# Designing a minibinder for 7,8-dihydroneopterin aldolase

The binder covers a surface where a short helix, neighboring strands and proline-containing loops meet on 7,8-dihydroneopterin aldolase from Alteromonadaceae. The target sequence shown may be one domain of the protein.

Target: MDTIYIEKLGVESLIGVYDWERHSPTSLLLDVTLGVDLQPATLSDDVTDTVDYARVAETLEEVAAQSQFELLEALAGKMIERLFNDFVTIQRVRLKVSKPGILPLAENVAIEMQRERP

Starting binder, 92 residues: QLLSEGEFQAFLGVFVDTMQEIVAGMTLDELEAEKDAALEEFRNREFANEQERETAMILTVLFVQQILRLQRRQRKERWERRHGLHHRRRRQ

In silico complex, binder last:
């Protein structure tokens, strides 16, 4: 099983439990690891035979922008669900969602979830 | 004598708008420096009480968030110019 990485993808989402977090979208960073077989694309040199990472990035940005979850876990769960639905060749998703700056005494706060295609 | 919850939320909205104006002309490097300076000031500041600390924390977080949003938009805009994705007539 081969891997596609998308690292430090910036998205915006209305996220958080506190009233002051609900005033404007929060900037989040995504680190995504996609488990997929890349051999068809190595043979064809055709983007249709792989996972189009530009479309993955757009999908993740769209989910974030359309979401109003309170918890990072809920947002991450929705993102992973959408990736499996929209990209049938993805067999595994690892997604880390970072909320930098939310704890000024920490350099980062993040959750990471990994799911296999059901 | 402190702000009501409603007044505080209104103040936070004005604060966000003001921070957006202050940072609007900055480069990516200037934004990074402002972010680092804001975090360093909060980390080193002594607070008279917990309420002052919590207010300062919220303002620091909101300011940092405006910087991060602007950095993301500037990076995205730069990438789009290099790859010719802006062919729409909306600005013409």
């Amino acid at each position: 099983m081969d891997t596609i990485y998308i690292e430090k993808l910036g998205v915006e989402s209305l996220i958080g439990v506190y009233d002051w977090e609900r005033h404007s979208p929060t900037s989040l960073l995504l680190d995504v690891t996609l488990g997929v077989d890349l051999q068809p694309a190595t043979l064809s040199d055709d983007v249709t035979d792989t996972v189009d990472y530009a479309r993955v990035a757009e999908t993740l940005e769209e989910v974030a922008a359309q979401s109003q979850f309170e918890l990072l876990e809920a947002l991450a769960g929705k993102m992973i669900e959408r990736l499996f639905n929209d990209f049938v060749t993805i067999q595994r998703v690892r997604l880390k969602v970072s909320k930098p700056g939310i704890l000024p005494l920490a350099e980062n706060v993040a959750i990471e979830m990994q799911r296999e295609r059901p | 004598q402190l702000l009501s919850e409603g007044e505080f939320q209104a103040f936070l909205g004005v604060f966000v708008d003001t921070m957006q104006e202050i940072v609007a002309g900055m480069t990516l490097d200037e934004l990074e420096a402002e972010k680092d300076a804001a975090l360093e000031e909060f980390r080193n500041r002594e607070f008279a009480n917990e309420q002052e600390r919590e207010t300062a924390m919220i303002l620091t977080v909101l300011f940092v968030q405006q910087i991060l949003r602007l950095q993301r938009r500037q990076r995205k805009e730069r990438w789009e110019r290099r790859h010719g994705l802006h062919h729409r007539r909306r600005r013409q």

All structures and binding outcomes here are computed, with no measured affinity behind them. Each variant is made from, and compared with, the best design so far, called the incumbent. Swaps always refer to the binder.

## The P104 loop and the neighboring strands

Binder L39 and M57 rest on target P104, while V16 has no steady partner. Does binding get worse or better with V16I/L39V/M57H? Much worse, by prediction, and the starting design stays. The variant cannot be placed reliably. Polar histidine may suit the proline ring less than methionine, but no swap is tested alone.

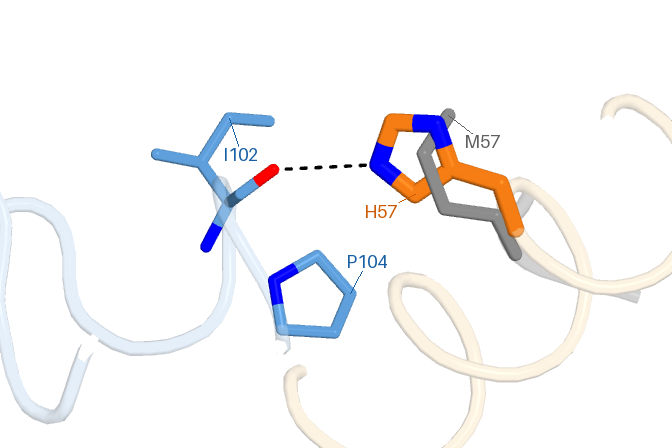
M57H near target I102 and P104, with the old side chain gray, the new one orange and target residues blue. In every panel, a dashed line is a polar contact in that particular model; the text follows the consensus of the predictions, so the two can differ.

Binder L39 touches target P104, R69 lies against target P25 and forms a salt bridge with E12, and R73 is unengaged. What does L39F/R69Y/R73Y do to binding? It impairs it in the model, leaving the pose uncertain. Neutral tyrosine cannot replace arginine's salt bridge, which may contribute.

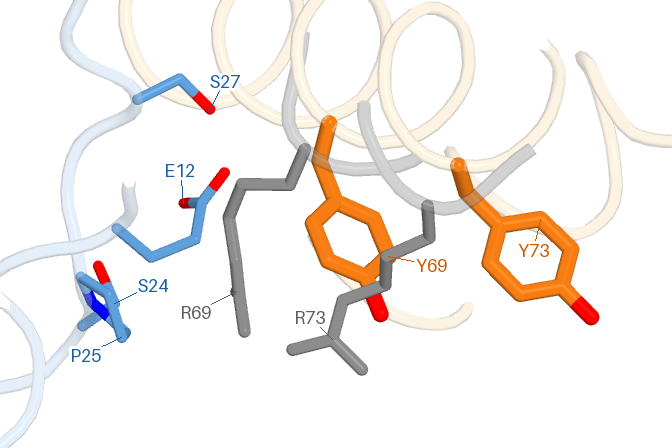
R69Y and R73Y near target E12, S24, P25 and S27.

Binder L12 contacts target W20, L62 grazes it, and V61 spans target W20, I102 and P104. Does L12I/V61M/L62I give the target a stronger partner? No, a far weaker predicted one, with no dependable placement. Every replacement is hydrophobic, so shape may matter as well as greasiness.

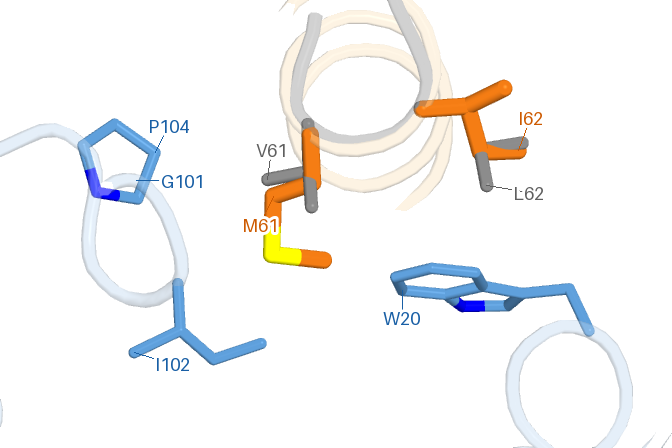
V61M and L62I near target W20, G101, I102 and P104.

Binder L39 and L68 lean on target P104 and P100 respectively, and Q66 brushes target S24. If we make L39W/Q66Y/L68V, do we lose affinity? Yes, predicted affinity falls sharply, and no clear pose emerges. Tryptophan might crowd one proline while valine falls short of the other.

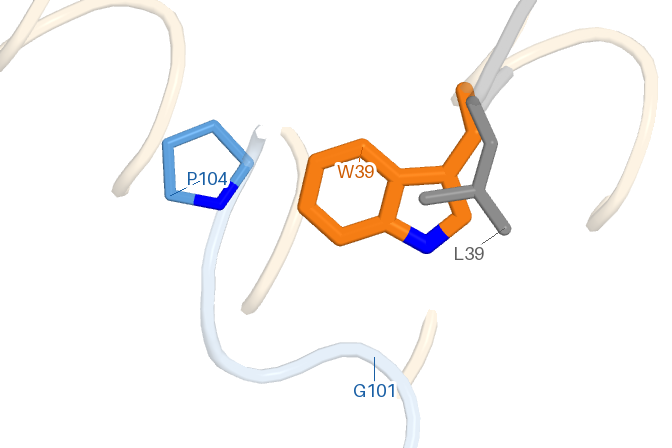
L39W near target G101 and P104.

## Helix 3 and its flanking helices

Binder V16 is unengaged, and V61 meets target W20, I102 and P104. Binder R72 lies on target G10, hydrogen-bonds to its backbone and pairs with target E61. Does V16I/V61F/R72L retain less affinity than the incumbent? No, it is predicted to hold far more, and it becomes the incumbent.

Binder F61 reaches target W20 and the stretch from K99 to I102, while L72 covers target G10 and L29. Binder I16 still has no steady partner. Elsewhere, binder F42, T60 and V64 gain contact with target L105, P104 and G101 respectively, though R69 packs less against target E12. Broader nonpolar burial plausibly outweighs the lost polar bonds, but the swaps share the credit.

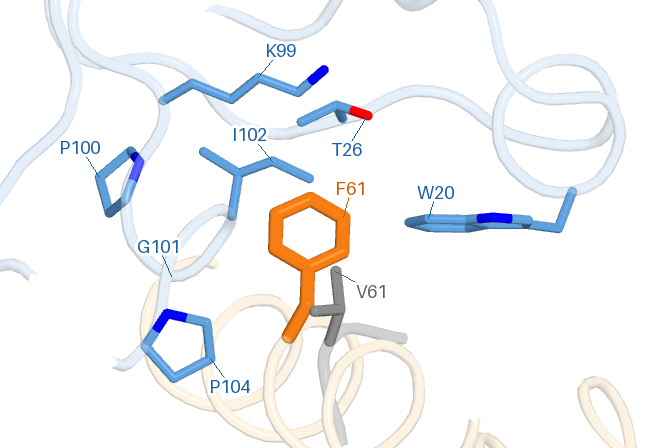
V61F among target W20, T26, K99 to I102, and P104.

Binder E5 sits near the like-charged target D19, and L12 now only skims target W20. Binder R43 touches target L105 and hydrogen-bonds to the backbone of P104 and A106. Is E5N/L12A/R43Y beneficial, detrimental or neutral? Detrimental, as computed. Y43 keeps the L105 contact without the hydrogen bonds, A12 touches nothing steadily, and F61 loses target K99 and P100. These losses seem to outweigh the relieved repulsion and a new bond from binder R75 to the target K8 backbone.

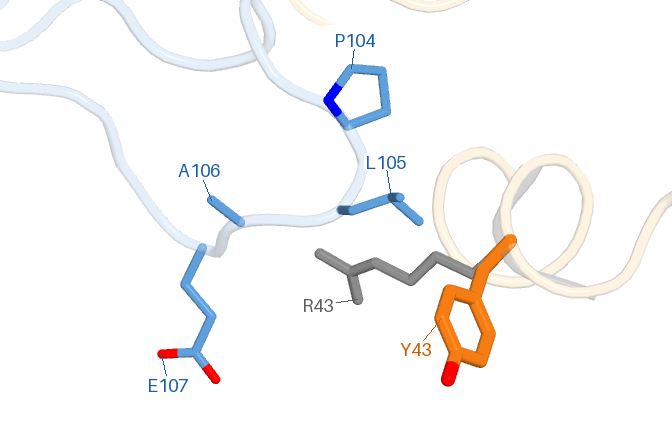
R43Y beside target P104, L105, A106 and E107.

Binder F8 grazes target W20, F42 covers target P104 and L105, and L68 meets target S27, L29 and P100. Is binding worse or better with F8L/F42R/L68F? Most likely neither, says the prediction, so the incumbent stays. F68 adds target L28, and binder I16 and D17 engage target H23. However, R42 gives up L105, L8 is unengaged, and R43 loses its bond to P104. Gains and losses may cancel.

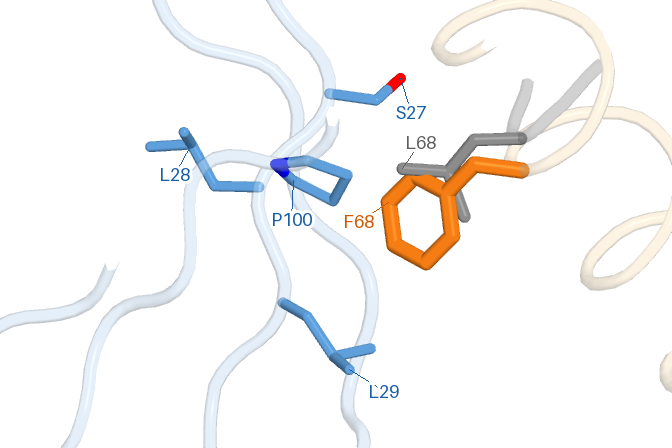
L68F near target S27, L28, L29 and P100.

Binder F61 lies between target W20 and the P100 loop, L68 meets target S27, L29 and P100, and L72 covers target G10 and L29. How does F61Y/L68S/L72I affect binding? It severely impairs predicted binding, and the placement becomes unreliable. Adding hydroxyls at two largely nonpolar contacts could carry a cost in shedding water.

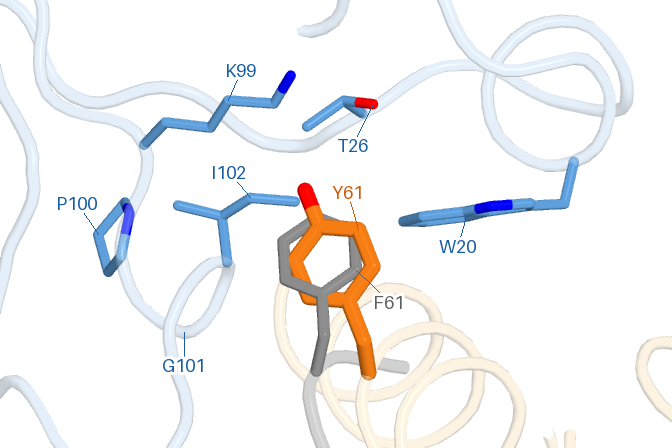
F61Y near target W20, T26 and K99 to I102.

Binder Q9 lies against target W20 and H23, L39 touches target P104, and L62 brushes W20. Does Q9V/L39W/L62K make a stronger partner? No, a much weaker one is expected, and its pose is unresolved. This is another loss involving W39, though the charged lysine near W20 could equally be responsible.

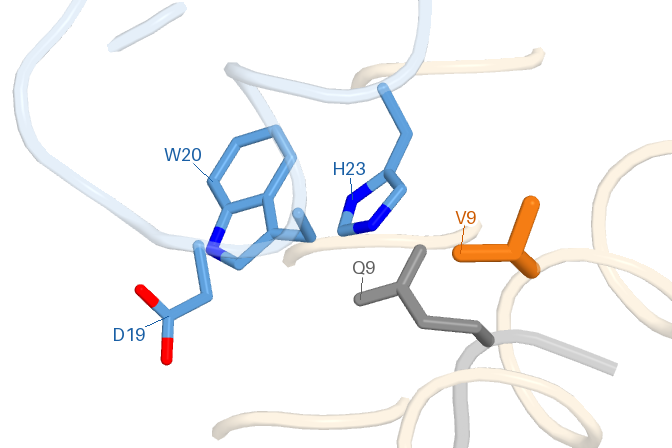
Q9V near target D19, W20 and H23.

## The center of the interface

Binder I58 and F61 both contact target W20, with F61 also lining the P100 loop. Binder Q65 hydrogen-bonds to the backbone of target S27 and P100. Do we lose affinity with I58V/F61Q/Q65S? Yes, a great deal in the model, which finds no convincing pose. Glutamine removes the aromatic face, and serine is probably too short to bridge those backbone groups.

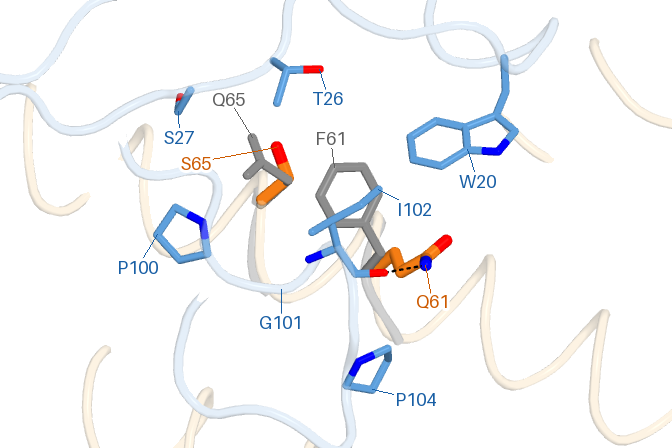
F61Q and Q65S near target W20, T26, S27, P100 and I102.

Binder S4 is unengaged, M57 rests on target P104, and F61 spans target W20 and K99 to I102. Does S4T/M57R/F61V retain less affinity? Yes, far less by prediction. R57 keeps P104 and bonds to the target I102 backbone, and binder R73 pairs with target E12. But V61 reaches only W20, I102 and P104, while binder V64, Q65 and L68 lose some packing. New polar bonds apparently cannot replace the fit around phenylalanine.

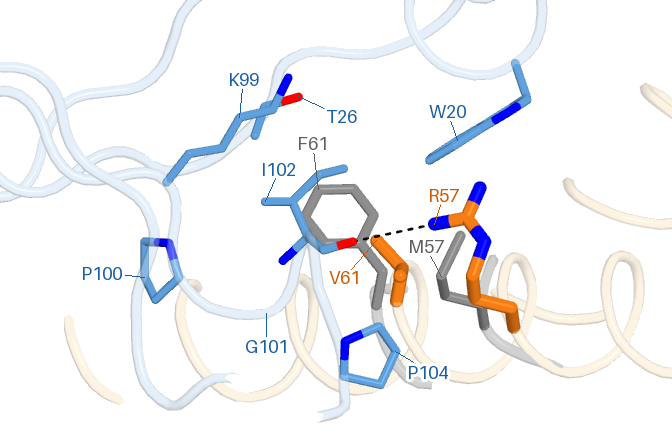
F61V and M57R near target W20, P100, G101, I102 and P104.

Binder M57 touches target P104, I58 touches target W20, and Q65 bonds to the target backbone at S27 and P100. Does M57I/I58L/Q65F count as beneficial, detrimental or neutral? Strongly detrimental in the calculation, with no trustworthy pose. Phenylalanine cannot supply glutamine's hydrogen bonds, so it may leave those backbone groups covered but unsatisfied.

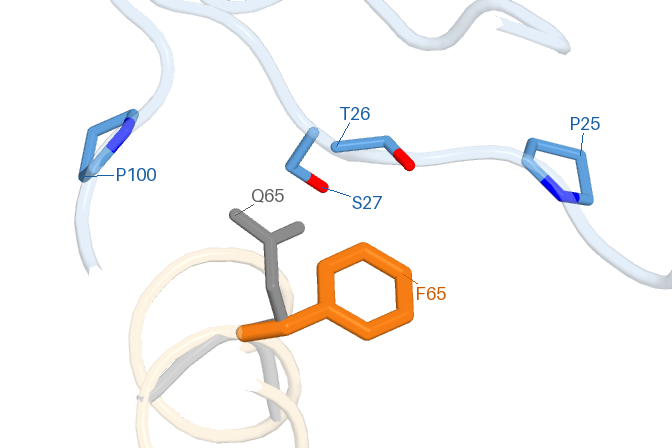
Q65F, laid onto the earlier design's pose, near target P25, T26, S27 and P100.

Binder E5 is close to target D19, L12 skims target W20, and F61 joins W20 to the P100 loop. Does binding get worse or better with E5D/L12F/F61L? Much worse, the model suggests, without settling on a placement. Aspartate preserves the unfavorable charge, and leucine may not fill the space as a flat ring does.

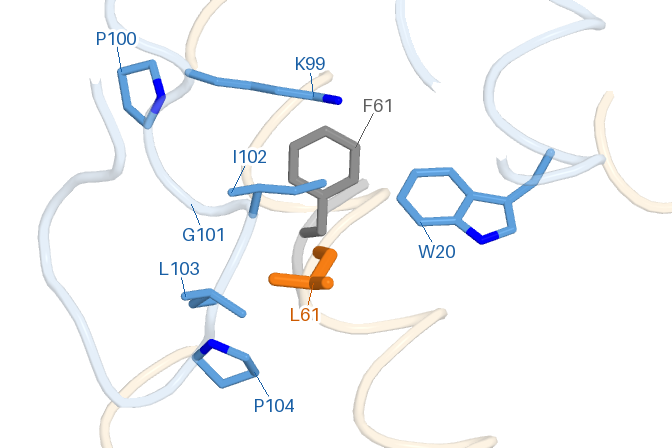
F61L near target W20 and K99 to P104.

Binder R43 bonds to the backbone on either side of target L105, I58 contacts target W20, and F61 spans W20 and K99 to I102. What does R43K/I58A/F61Y do to binding? It greatly impairs it, as modeled. K43 touches L105 without those bonds, A58 still meets W20, and Y61 loses K99 and P100. Binder Q65 also loses its bond to P100. Both tyrosine variants at 61 fare badly, hinting that the hydroxyl fits poorly, though neither isolates it.

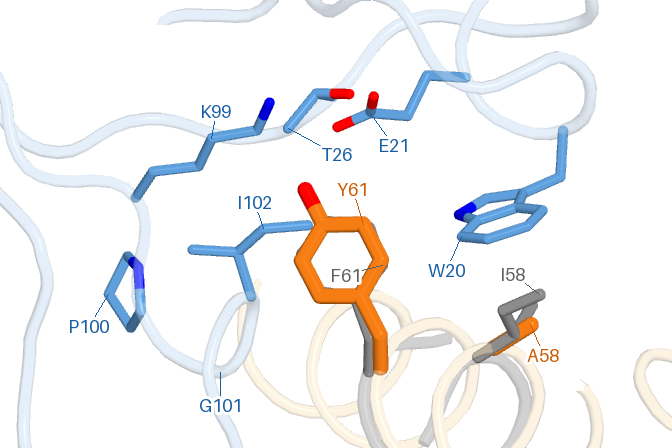
F61Y and I58A near target W20, E21, T26 and K99 to I102.

## Along the loop and around the rim

Binder F42 covers target P104 and L105, R43 bonds to that loop's backbone, and R75 has no steady partner. Is F42Y/R43Y/R75A a stronger partner for the target? No, a weaker predicted one. Y42 keeps only P104 and Y43 only L105, while binder F61 and V64 lose loop contacts. As in the earlier R43Y variant, losing arginine's bonds may loosen the hold on the loop.

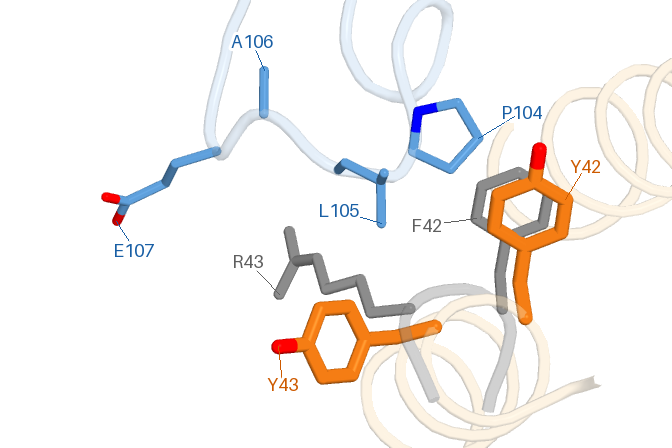
R43Y and F42Y beside target P104, L105, A106 and E107.

Binder T60 touches target P104, V64 touches target G101, and L72 covers target G10 and L29. If we make T60V/V64I/L72N, do we lose affinity? Yes, computed affinity falls. I64 keeps G101, but V60 and N72 hardly reach their partners, and binder R43 loses its bond to P104. Asparagine's shorter, polar side chain is probably a poor match for L29.

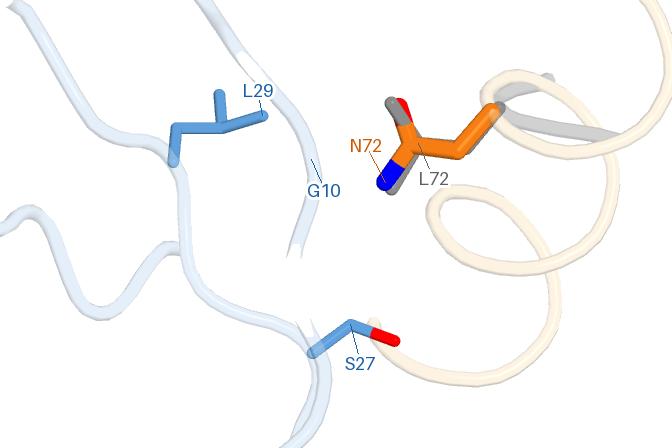
L72N near target G10, S27 and L29.

Binder E50 is unengaged, M57 rests on target P104, and F61 bridges target W20 and the P100 loop. Does E50A/M57H/F61A retain less affinity? Yes, it is predicted to retain far less. H57 keeps P104 and bonds to the target I102 backbone, but A61 only grazes W20, G101 and I102. Removing the ring likely leaves a gap that one hydrogen bond cannot pay for.

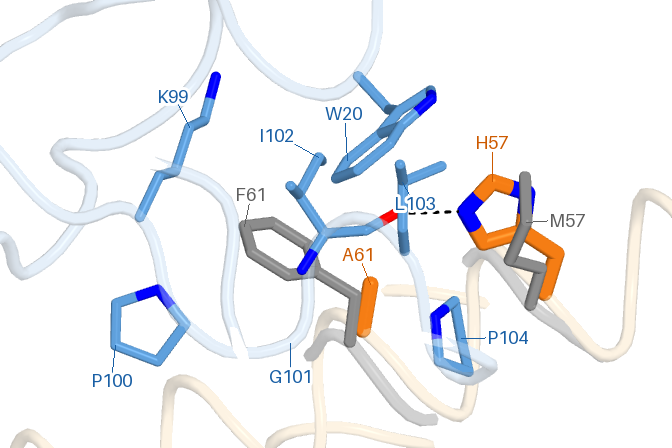
F61A and M57H near target W20 and K99 to P104.

Binder E5 sits near the like-charged target D19, Q9 lies against target W20 and H23, and L39 touches target P104. Is E5K/Q9L/L39V beneficial, detrimental or neutral? Strongly beneficial by prediction, and it becomes the incumbent.

The pose shifts. K5 brushes D19, L9 rests against it, and V39 skims P104 and L105. Binder L12 and I16 settle onto W20, with I16 also reaching H23, although F61 loses K99 and P100, and R43 loses its bond to P104. Removing the repulsion may let helix 1 seat better, but no swap is isolated. L39V also appears in a failed variant, so its own effect is unclear.

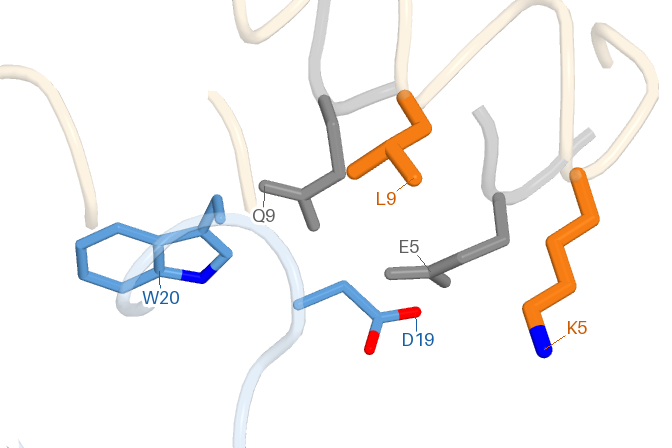
Q9L and E5K near target D19 and W20, with the old binder laid onto the new pose.

## What the target wants

The best design carries E5K/Q9L/V16I/L39V/V61F/R72L. It is predicted to bind far better than the start, with a confidently modeled interface.

Final binder: QLLSKGEFLAFLGVFIDTMQEIVAGMTLDELEAEKDAAVEEFRNREFANEQERETAMILTFLFVQQILRLQLRQRKERWERRHGLHHRRRRQ

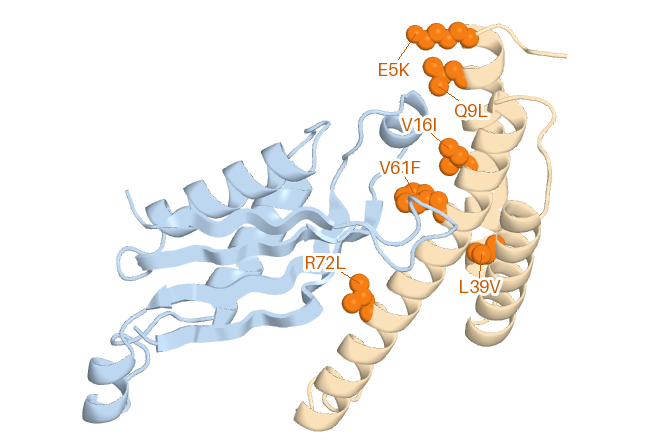
The final complex, with the target pale blue, the binder pale orange and side chains that differ from the start as orange spheres.

The predictions favor phenylalanine at binder 61, between target W20 and the G101 to I102 stretch. Every variant replacing it does far worse, always alongside other swaps. Nonpolar binder L12, I16 and I58 surround W20. Binder F42, M57 and T60 cover target P104, V64 and L68 cover P100, and L72 meets G10 and L29.

Polar side chains appear most useful where they reach specific partners. Binder Q65 bonds to the backbone of target S27 and P100, R69 pairs with target E12, and E54, D17 and Q20 bond to target W20, H23 and S24 respectively. Arginine remains favored at 43, although its final contact is packing against target L105.

The predictions argue against an acidic residue at binder 5 near target D19, large aromatics at 39, smaller or hydroxyl-bearing residues at 61, and replacements at 65 that cannot span its backbone partners. Since swaps always come in groups, these preferences remain inferences.